Substitutions in a minibinder against a Zobellella nucleotidyltransferase family protein

The target was a nucleotidyltransferase family protein from Zobellella.

Target sequence: MIEWSLSERELVLSLLRRHLPPEIRVSVFGSRTKAGKSRPYSDLDLLLTGPDKIPRALLFQLEEAFEQSTLPYRVDIVDAHRISPSFLAAILEDGTELDWRATA

Starting minibinder sequence: QSPFELSPEEERIFEEMLRQLPGKRLSASQYYAVIYYYLENGLISDEAAFRLKRAARRYVRRLAQ

Predicted starting complex, target first:
Amino acid sequence: MIEWSLSERELVLSLLRRHLPPEIRVSVFGSRTKAGKSRPYSDLDLLLTGPDKIPRALLFQLEEAFEQSTLPYRVDIVDAHRISPSFLAAILEDGTELDWRATA
Amino acid sequence: QSPFELSPEEERIFEEMLRQLPGKRLSASQYYAVIYYYLENGLISDEAAFRLKRAARRYVRRLAQ
Repeated sequence: MIEWSLSERELVLSLLRRHLPPEIRVSVFGSRTKAGKSRPYSDLDLLLTGPDKIPRALLFQLEEAFEQSTLPYRVDIVDAHRISPSFLAAILEDGTELDWRATA
Repeated sequence: QSPFELSPEEERIFEEMLRQLPGKRLSASQYYAVIYYYLENGLISDEAAFRLKRAARRYVRRLAQ
């Protein structure tokens, strides 16, 4: 469903596990969730949903981790609690939840 | 109206950002630093920051072609 390689997937999941507490849900939205709509360097758009607003320091740290990684495209990170309900609804219309946590 | 498109006010902000920044060789990350400064100081919303970052990436990619 998400248009990425297996190695890109593994890299993204490893960074999420390293940086996020397990209660945060992650969904992918934008062009990579739509068959045939992404380009090779299309952005990866992530929606993060915690019980409350995620501290900006954590969001910036995660974004920096992606920027310093070998991922060949940029990652946008959006906190569901920091955007309007109409923007959130538009994102969720086409979003795909990512099972990023370990099965332990 | 797509949530991914800049509003008219956001377009003005983007154009002003381009006009005031020195040089034409800035990376997307350099534009992000300006956008994050605005975000942290309450000058733009998280939604505006998302759209402005996307606009900056497209602008930089267009110049690289």

All structures and effects on binding described here came from computation rather than from experiment.

The first variant carried Glu47Asp, in helix 3 of the binder, and was predicted to improve binding. Glu47 had hydrogen-bonded to the backbone and side chain of the target's Ser84 and rested against its Phe87. Aspartate, shorter by one methylene group, kept these interactions and also packed against target Ile83 and Ser84. The shorter side chain probably allowed a closer fit without sacrificing hydrogen bonds. This variant became the template, the design on which further substitutions were made and judged.

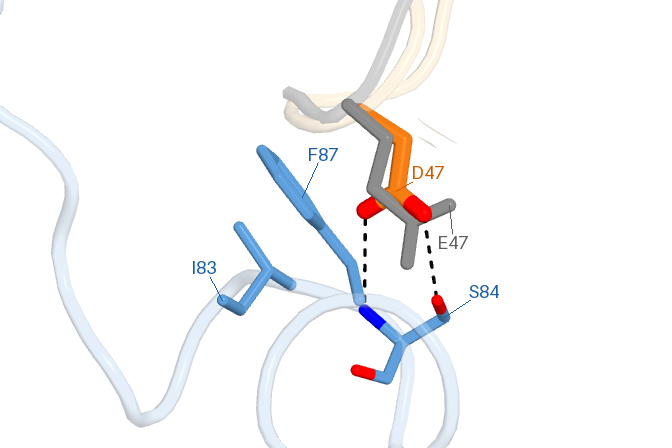
Glu47Asp is shown with the old side chain in gray, the new one in orange, and target residues Ile83, Ser84 and Phe87 in blue. Each close-up shows one of several predicted models, with close polar atoms joined by dashes; a bond that most other predictions lack is treated as absent in the text.

Ser29Ala in helix 2, combined with the reversal Asp47Glu, lowered predicted affinity. Alanine has no hydroxyl, so the hydrogen bond from binder position 29 to target Arg74 disappeared, while glutamate gave up the packing against target Ile83 and Ser84. A new contact between binder Phe4 and target Ala90 did not compensate. The reversal probably contributed, given the preceding result, but the cost of Ser29Ala could not be separated out. The template was kept.

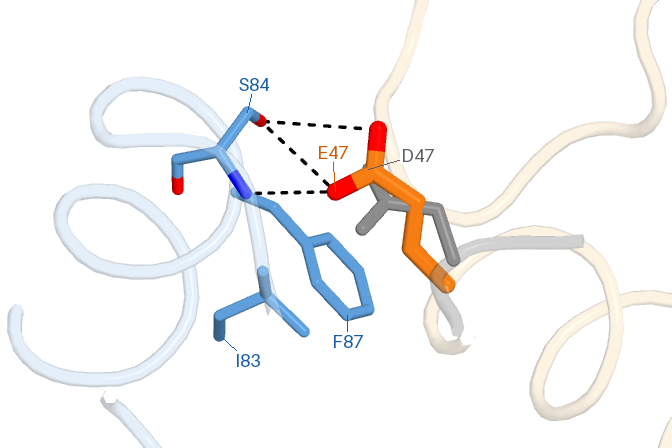
Asp47Glu is shown beside target residues Ile83, Ser84 and Phe87.

Arg54Lys, in helix 3, was predicted to be neutral. The arginine had formed a salt bridge with target Asp45, and the lysine reached Asp43 and Asp76 of the target as well. Either positive side chain seemed to suit this acidic cluster, and the extra modelled salt bridges brought no evident advantage. The template retained arginine.

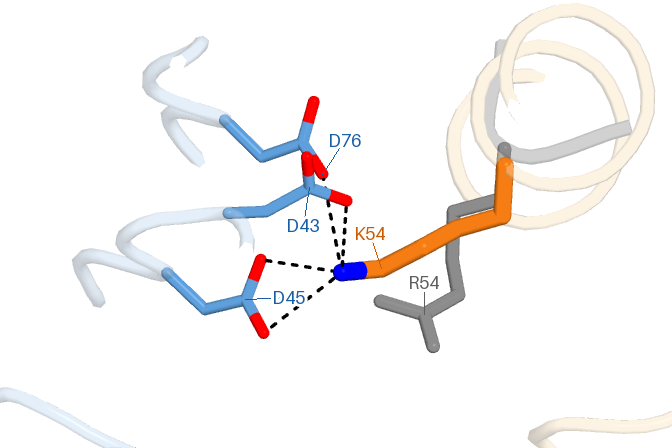
Arg54Lys is shown with target residues Asp43, Asp45 and Asp76.

Leu39Ala, in helix 2, was predicted to be strongly deleterious and was not adopted. Leucine had lain against target Arg56, which alanine hardly reached. Elsewhere, binder Ser29, Glu40 and Phe50 lost their respective contacts with target Arg74, Phe60 and Phe29. The binder's backbone at Ala28 and Ser29 gained hydrogen bonds to target Glu67, and its Ala33 met target Phe60. Such widespread changes suggested that the bulk of leucine helped to seat the whole helix.

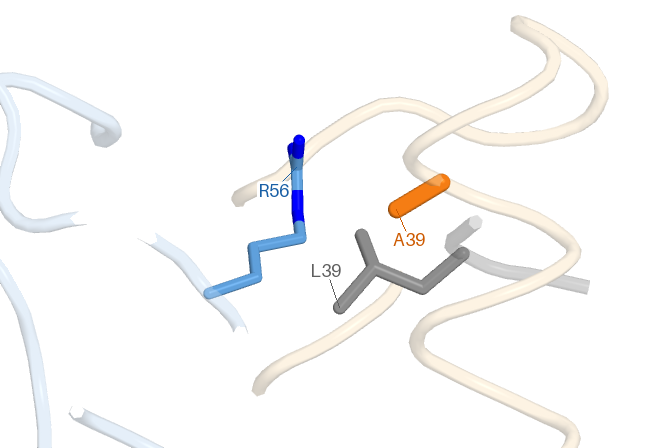
Leu39Ala is shown next to target Arg56.

A variant pairing Asp46His with Arg54Lys, both in helix 3, underperformed the template in silico and was set aside. Histidine touched target Arg82 and Ile83 but lacked the aspartate's salt bridge to target Arg56. Binder Leu39, Glu40 and Asp47 also lost packing against target Arg56, Phe60 and Ser84, respectively. Binder Lys54 engaged the acidic cluster just as it had when tested alone, so the loss of the negative charge at position 46 was the likelier cause.

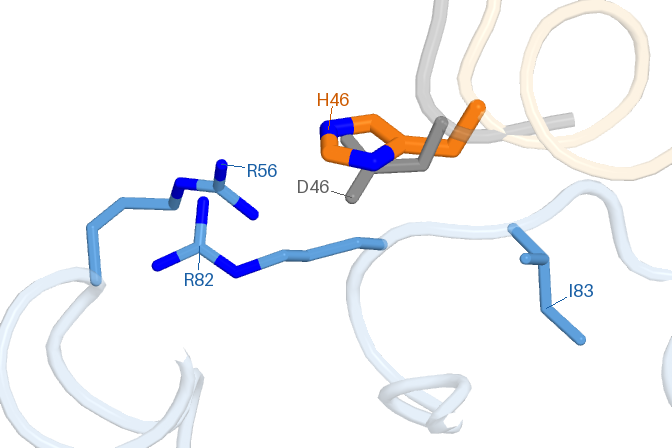
Asp46His is shown among target residues Arg56, Arg82 and Ile83.

With Asp47Tyr, predicted affinity was far lower. The binder could not be placed reliably on the target, so there were no new contacts to interpret. One plausible reading was that a large aromatic ring could not fit where the compact aspartate had hydrogen-bonded to target Ser84 and nestled against target Ile83 and Phe87. Asp47 stayed in the template.

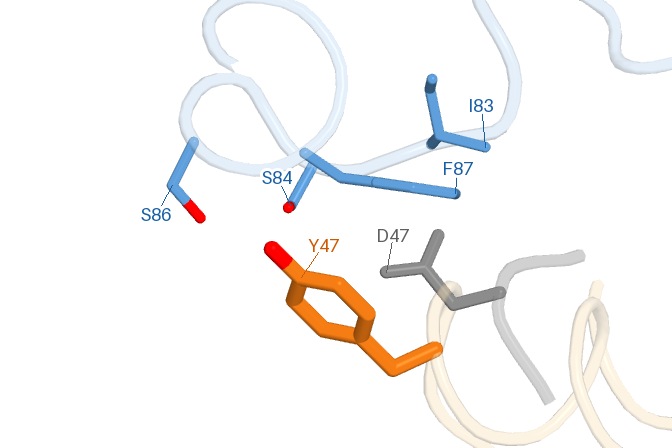
Asp47Tyr is shown with target residues Ile83, Ser84, Ser86 and Phe87.

Tyr36Asn and Glu40Met, made together in helix 2, were predicted to stabilize the complex. Asparagine preserved the tyrosine's hydrogen bond to target Glu63 and its contact with target Phe60. Methionine lay against Phe60 as glutamate had, and its nonpolar side chain may have been a better partner for that ring. Binder Tyr32, Leu39 and Arg54 gained contacts with target Glu67, Phe60 and Asp76, respectively, while binder Ser29 lost its hydrogen bond to target Arg74. Neither substitution could be credited alone, and both entered the template.

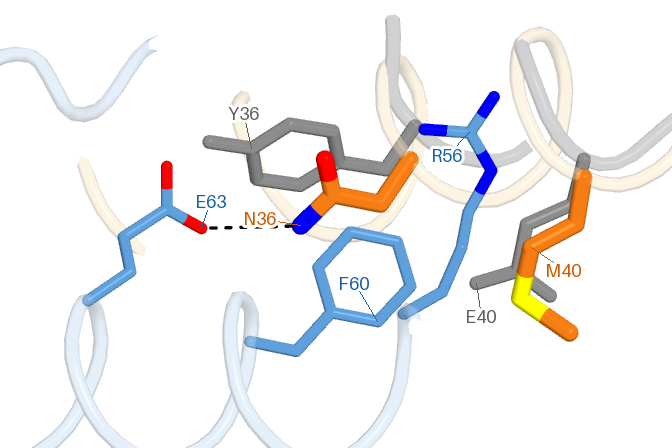
Tyr36Asn and Glu40Met are shown with target residues Arg56, Phe60 and Glu63.

Asp46Pro was predicted to impair binding severely and was discarded. No trustworthy model of the complex emerged. In the template, Asp46 had paired with target Arg56 and packed against target Arg82 and Ile83. Proline removed the charge and, because its ring constrains the backbone, may also have disturbed helix 3.

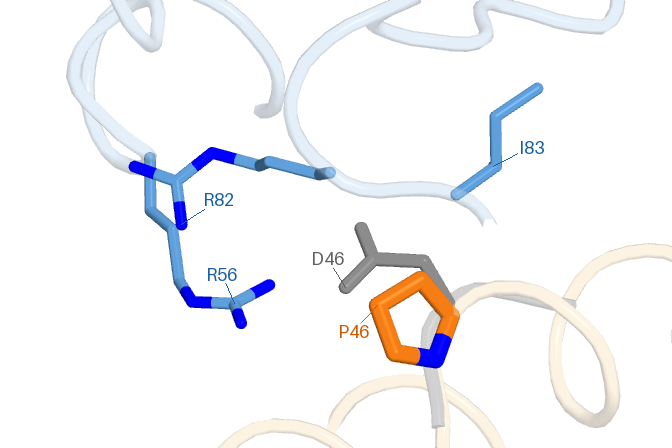
Asp46Pro is shown near target residues Arg56, Arg82 and Ile83.

Combining Ala28Lys in helix 2 with Lys53Arg in helix 3 gave a much lower predicted affinity. Binder position 28 only grazed target Arg74 with either side chain, and position 53 kept its salt bridge to target Glu63. Binder Tyr32 and Leu39 lost packing against target Glu63 and Phe60, respectively, while binder Asp47 gained contact with target Ile83. These modest shifts did not explain so large an effect, and neither substitution was retained.

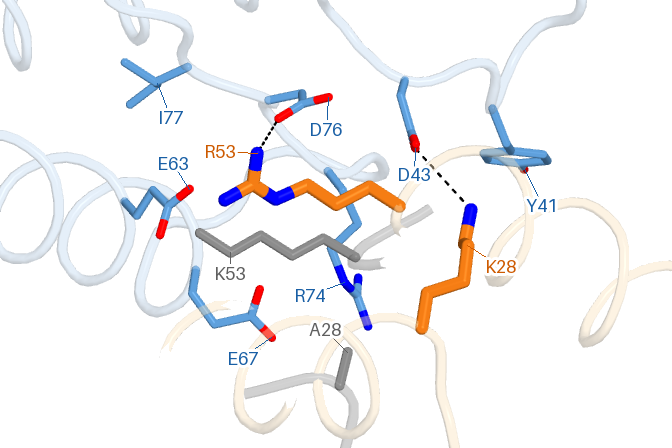
Ala28Lys and Lys53Arg are shown with target residues including Glu63, Glu67, Arg74 and Asp76.

Asn36Met with Leu39Trp, both in helix 2, was predicted to destabilize the complex greatly. Methionine still touched target Phe60 but lost the hydrogen bond to target Glu63 that both tyrosine and asparagine had made. Tryptophan stayed against target Arg56 and contacted target Leu59 in place of Phe60. Binder Tyr32 left target Glu67, although binder Ser29 and Asp47 recovered contacts with target Arg74 and Ile83. The missing hydrogen bond, the bulky ring or both could have been responsible. The template was unchanged.

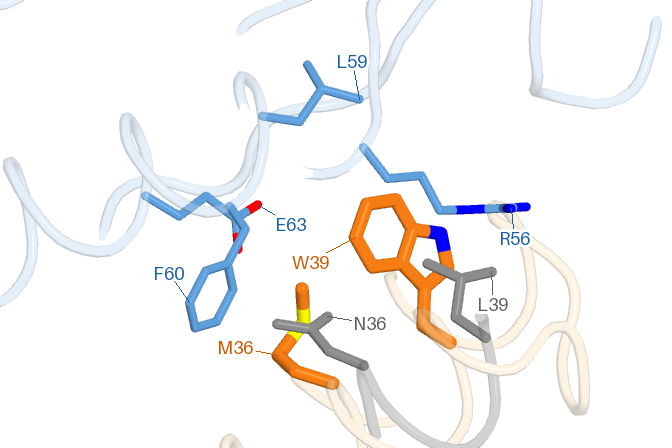
Asn36Met and Leu39Trp are shown with target residues Arg56, Leu59, Phe60 and Glu63.

The helix 3 pair Phe50Lys and Arg54Lys underperformed by a wide margin in silico and was dropped. Binder Phe50 had packed against target Phe29, Val78, Phe87 and Asp76. Lys50 still touched the nonpolar members of that group and formed salt bridges with target Asp45 and Asp76, while binder Lys54 bridged only to target Asp43. Since Arg54Lys had been neutral on an earlier template, Phe50Lys was the likelier cause. Salt bridges apparently could not replace an aromatic ring on this largely hydrophobic patch.

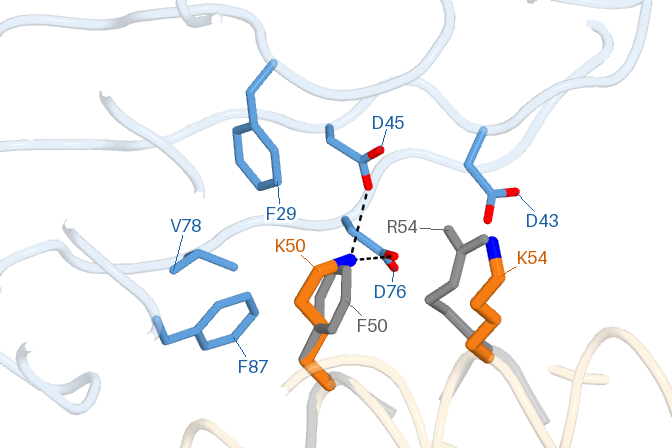
Phe50Lys and Arg54Lys are shown with target residues Phe29, Asp43, Asp45, Asp76, Val78 and Phe87.

Ser29Glu in helix 2 and Asp46Tyr in helix 3 were together predicted to be deleterious. In this template Ser29 hydrogen-bonded to target Glu67, whereas the like-charged glutamate scarcely met it. Tyrosine lay against target Arg56 and Arg82 and hydrogen-bonded to the latter, but the salt bridge to Arg56 was gone, as was the contact of binder Leu39 with that arginine. This echoed the histidine variant and again suggested a need for an acid at position 46, though neither substitution was isolated. Both were left behind.

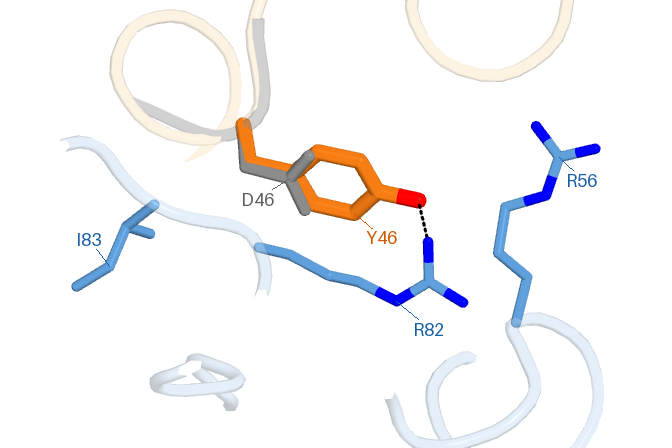
Asp46Tyr is shown beside target residues Arg56, Arg82 and Ile83.

When Asp47Ser and Phe50Ile were introduced in helix 3, predicted affinity fell sharply. Serine kept the hydrogen bond to the backbone of target Ser84 but not the one to its side chain. Isoleucine reached target Val78 and Phe87 but no longer Phe29 or Asp76, and binder Phe4 now touched that Phe29. Hydrophobic character alone may therefore have been insufficient at position 50, although the serine could have shared the blame. The template stood.

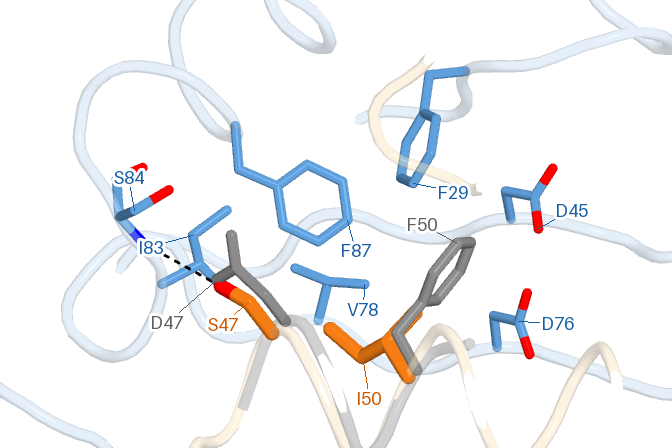
Asp47Ser and Phe50Ile are shown with target residues including Phe29, Val78, Ser84 and Phe87.

Tyr32Glu in helix 2, together with Arg54Lys, was predicted to be beneficial. Tyrosine had rested against target Glu63 and Glu67, whereas glutamate formed a salt bridge with target Arg74. Lysine maintained the arginine's salt bridges to target Asp43, Asp45 and Asp76. Binder Asp47 regained contact with target Ile83, and binder Arg57 came near the like-charged target Arg74. The earlier neutrality of Arg54Lys pointed to the new salt bridge from Glu32 as the probable source of the gain, though Tyr32Glu was not tested alone. Both substitutions joined the template.

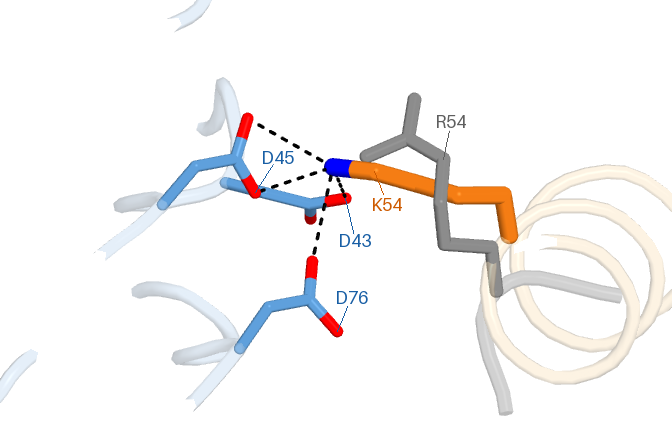
Arg54Lys is shown alongside target residues Asp43, Asp45 and Asp76.

Ser7Thr, in the loop before helix 1, left predicted affinity essentially unchanged. Neither serine nor threonine made a lasting contact with the target, which fitted the neutral result. The template kept serine.

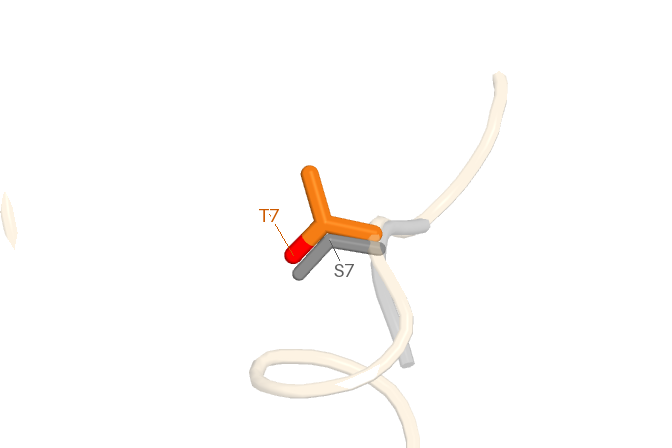
Ser7Thr is shown, with no target residue near enough to be drawn.

Glu10Asp and Leu18Lys, both in helix 1, were jointly predicted to be neutral. Neither position engaged the target consistently before or after the change. Binder Pro3 and Phe4 picked up contacts with target Ala90 and Ile91, respectively, to no apparent benefit, and the substitutions were not carried forward.

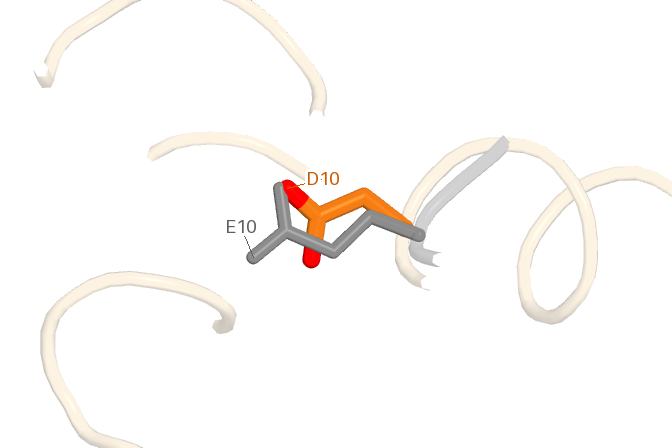
Glu10Asp is shown, with no target residue within drawing range.

A variant with Ser2Asn, in the binder's N-terminal loop, performed about as well as the template in silico. Neither side chain had a persistent partner on the target, so there was probably little to gain or lose. The template remained as it was.

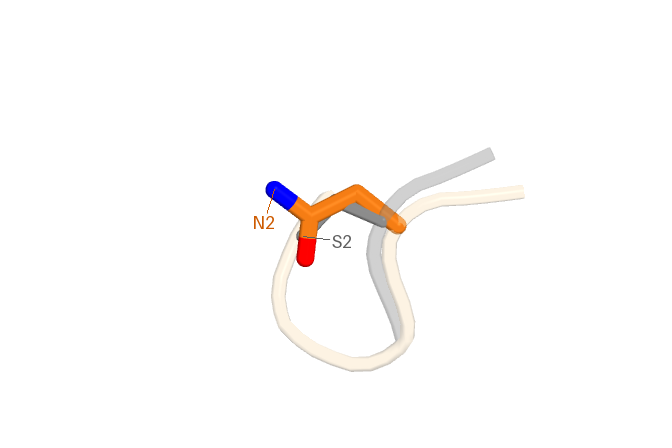
Ser2Asn is shown, with no target residue close enough to appear.

The best design overall carried Tyr32Glu, Tyr36Asn, Glu40Met, Glu47Asp and Arg54Lys. It far outperformed the starting design in silico, and its interface was predicted with confidence.

Final sequence: QSPFELSPEEERIFEEMLRQLPGKRLSASQYEAVINYYLMNGLISDDAAFRLKKAARRYVRRLAQ

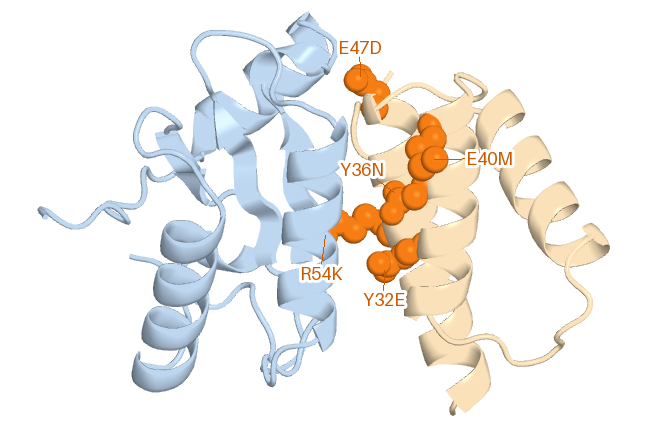
The whole final complex is shown with the target in pale blue, the binder in pale orange, and the side chains that differ from the start as orange spheres.

Taken together, the predictions favored a binder that met this target with helices 2 and 3. In helix 3 they favored aspartate at position 46 to pair with target Arg56, the short acid Asp47 to hydrogen-bond with target Ser84, and an aromatic Phe50 across target Phe29, Val78 and Phe87. Positive side chains matched the target's acidic surface: binder Lys53 faced Glu63, and either lysine or arginine at position 54 served the target's Asp43, Asp45 and Asp76. Binder Arg57 also bridged to that cluster, but was never varied.

In helix 2, the predictions favored the medium-sized Leu39 against target Arg56. On the evidence of paired substitutions, they also favored an acid at position 32 facing target Arg74, a hydrogen-bonding side chain at 36 for target Glu63, a nonpolar one at 40 on target Phe60, and keeping serine at 29. The substitutions tried in helix 1 and the loop before it made little predicted difference. The models argued against removing the charge at binder position 46, placing a bulky ring at 47 and shrinking Leu39. They also disfavored the combinations that replaced Phe50, put tryptophan at 39 with methionine at 36, or joined Ala28Lys to Lys53Arg.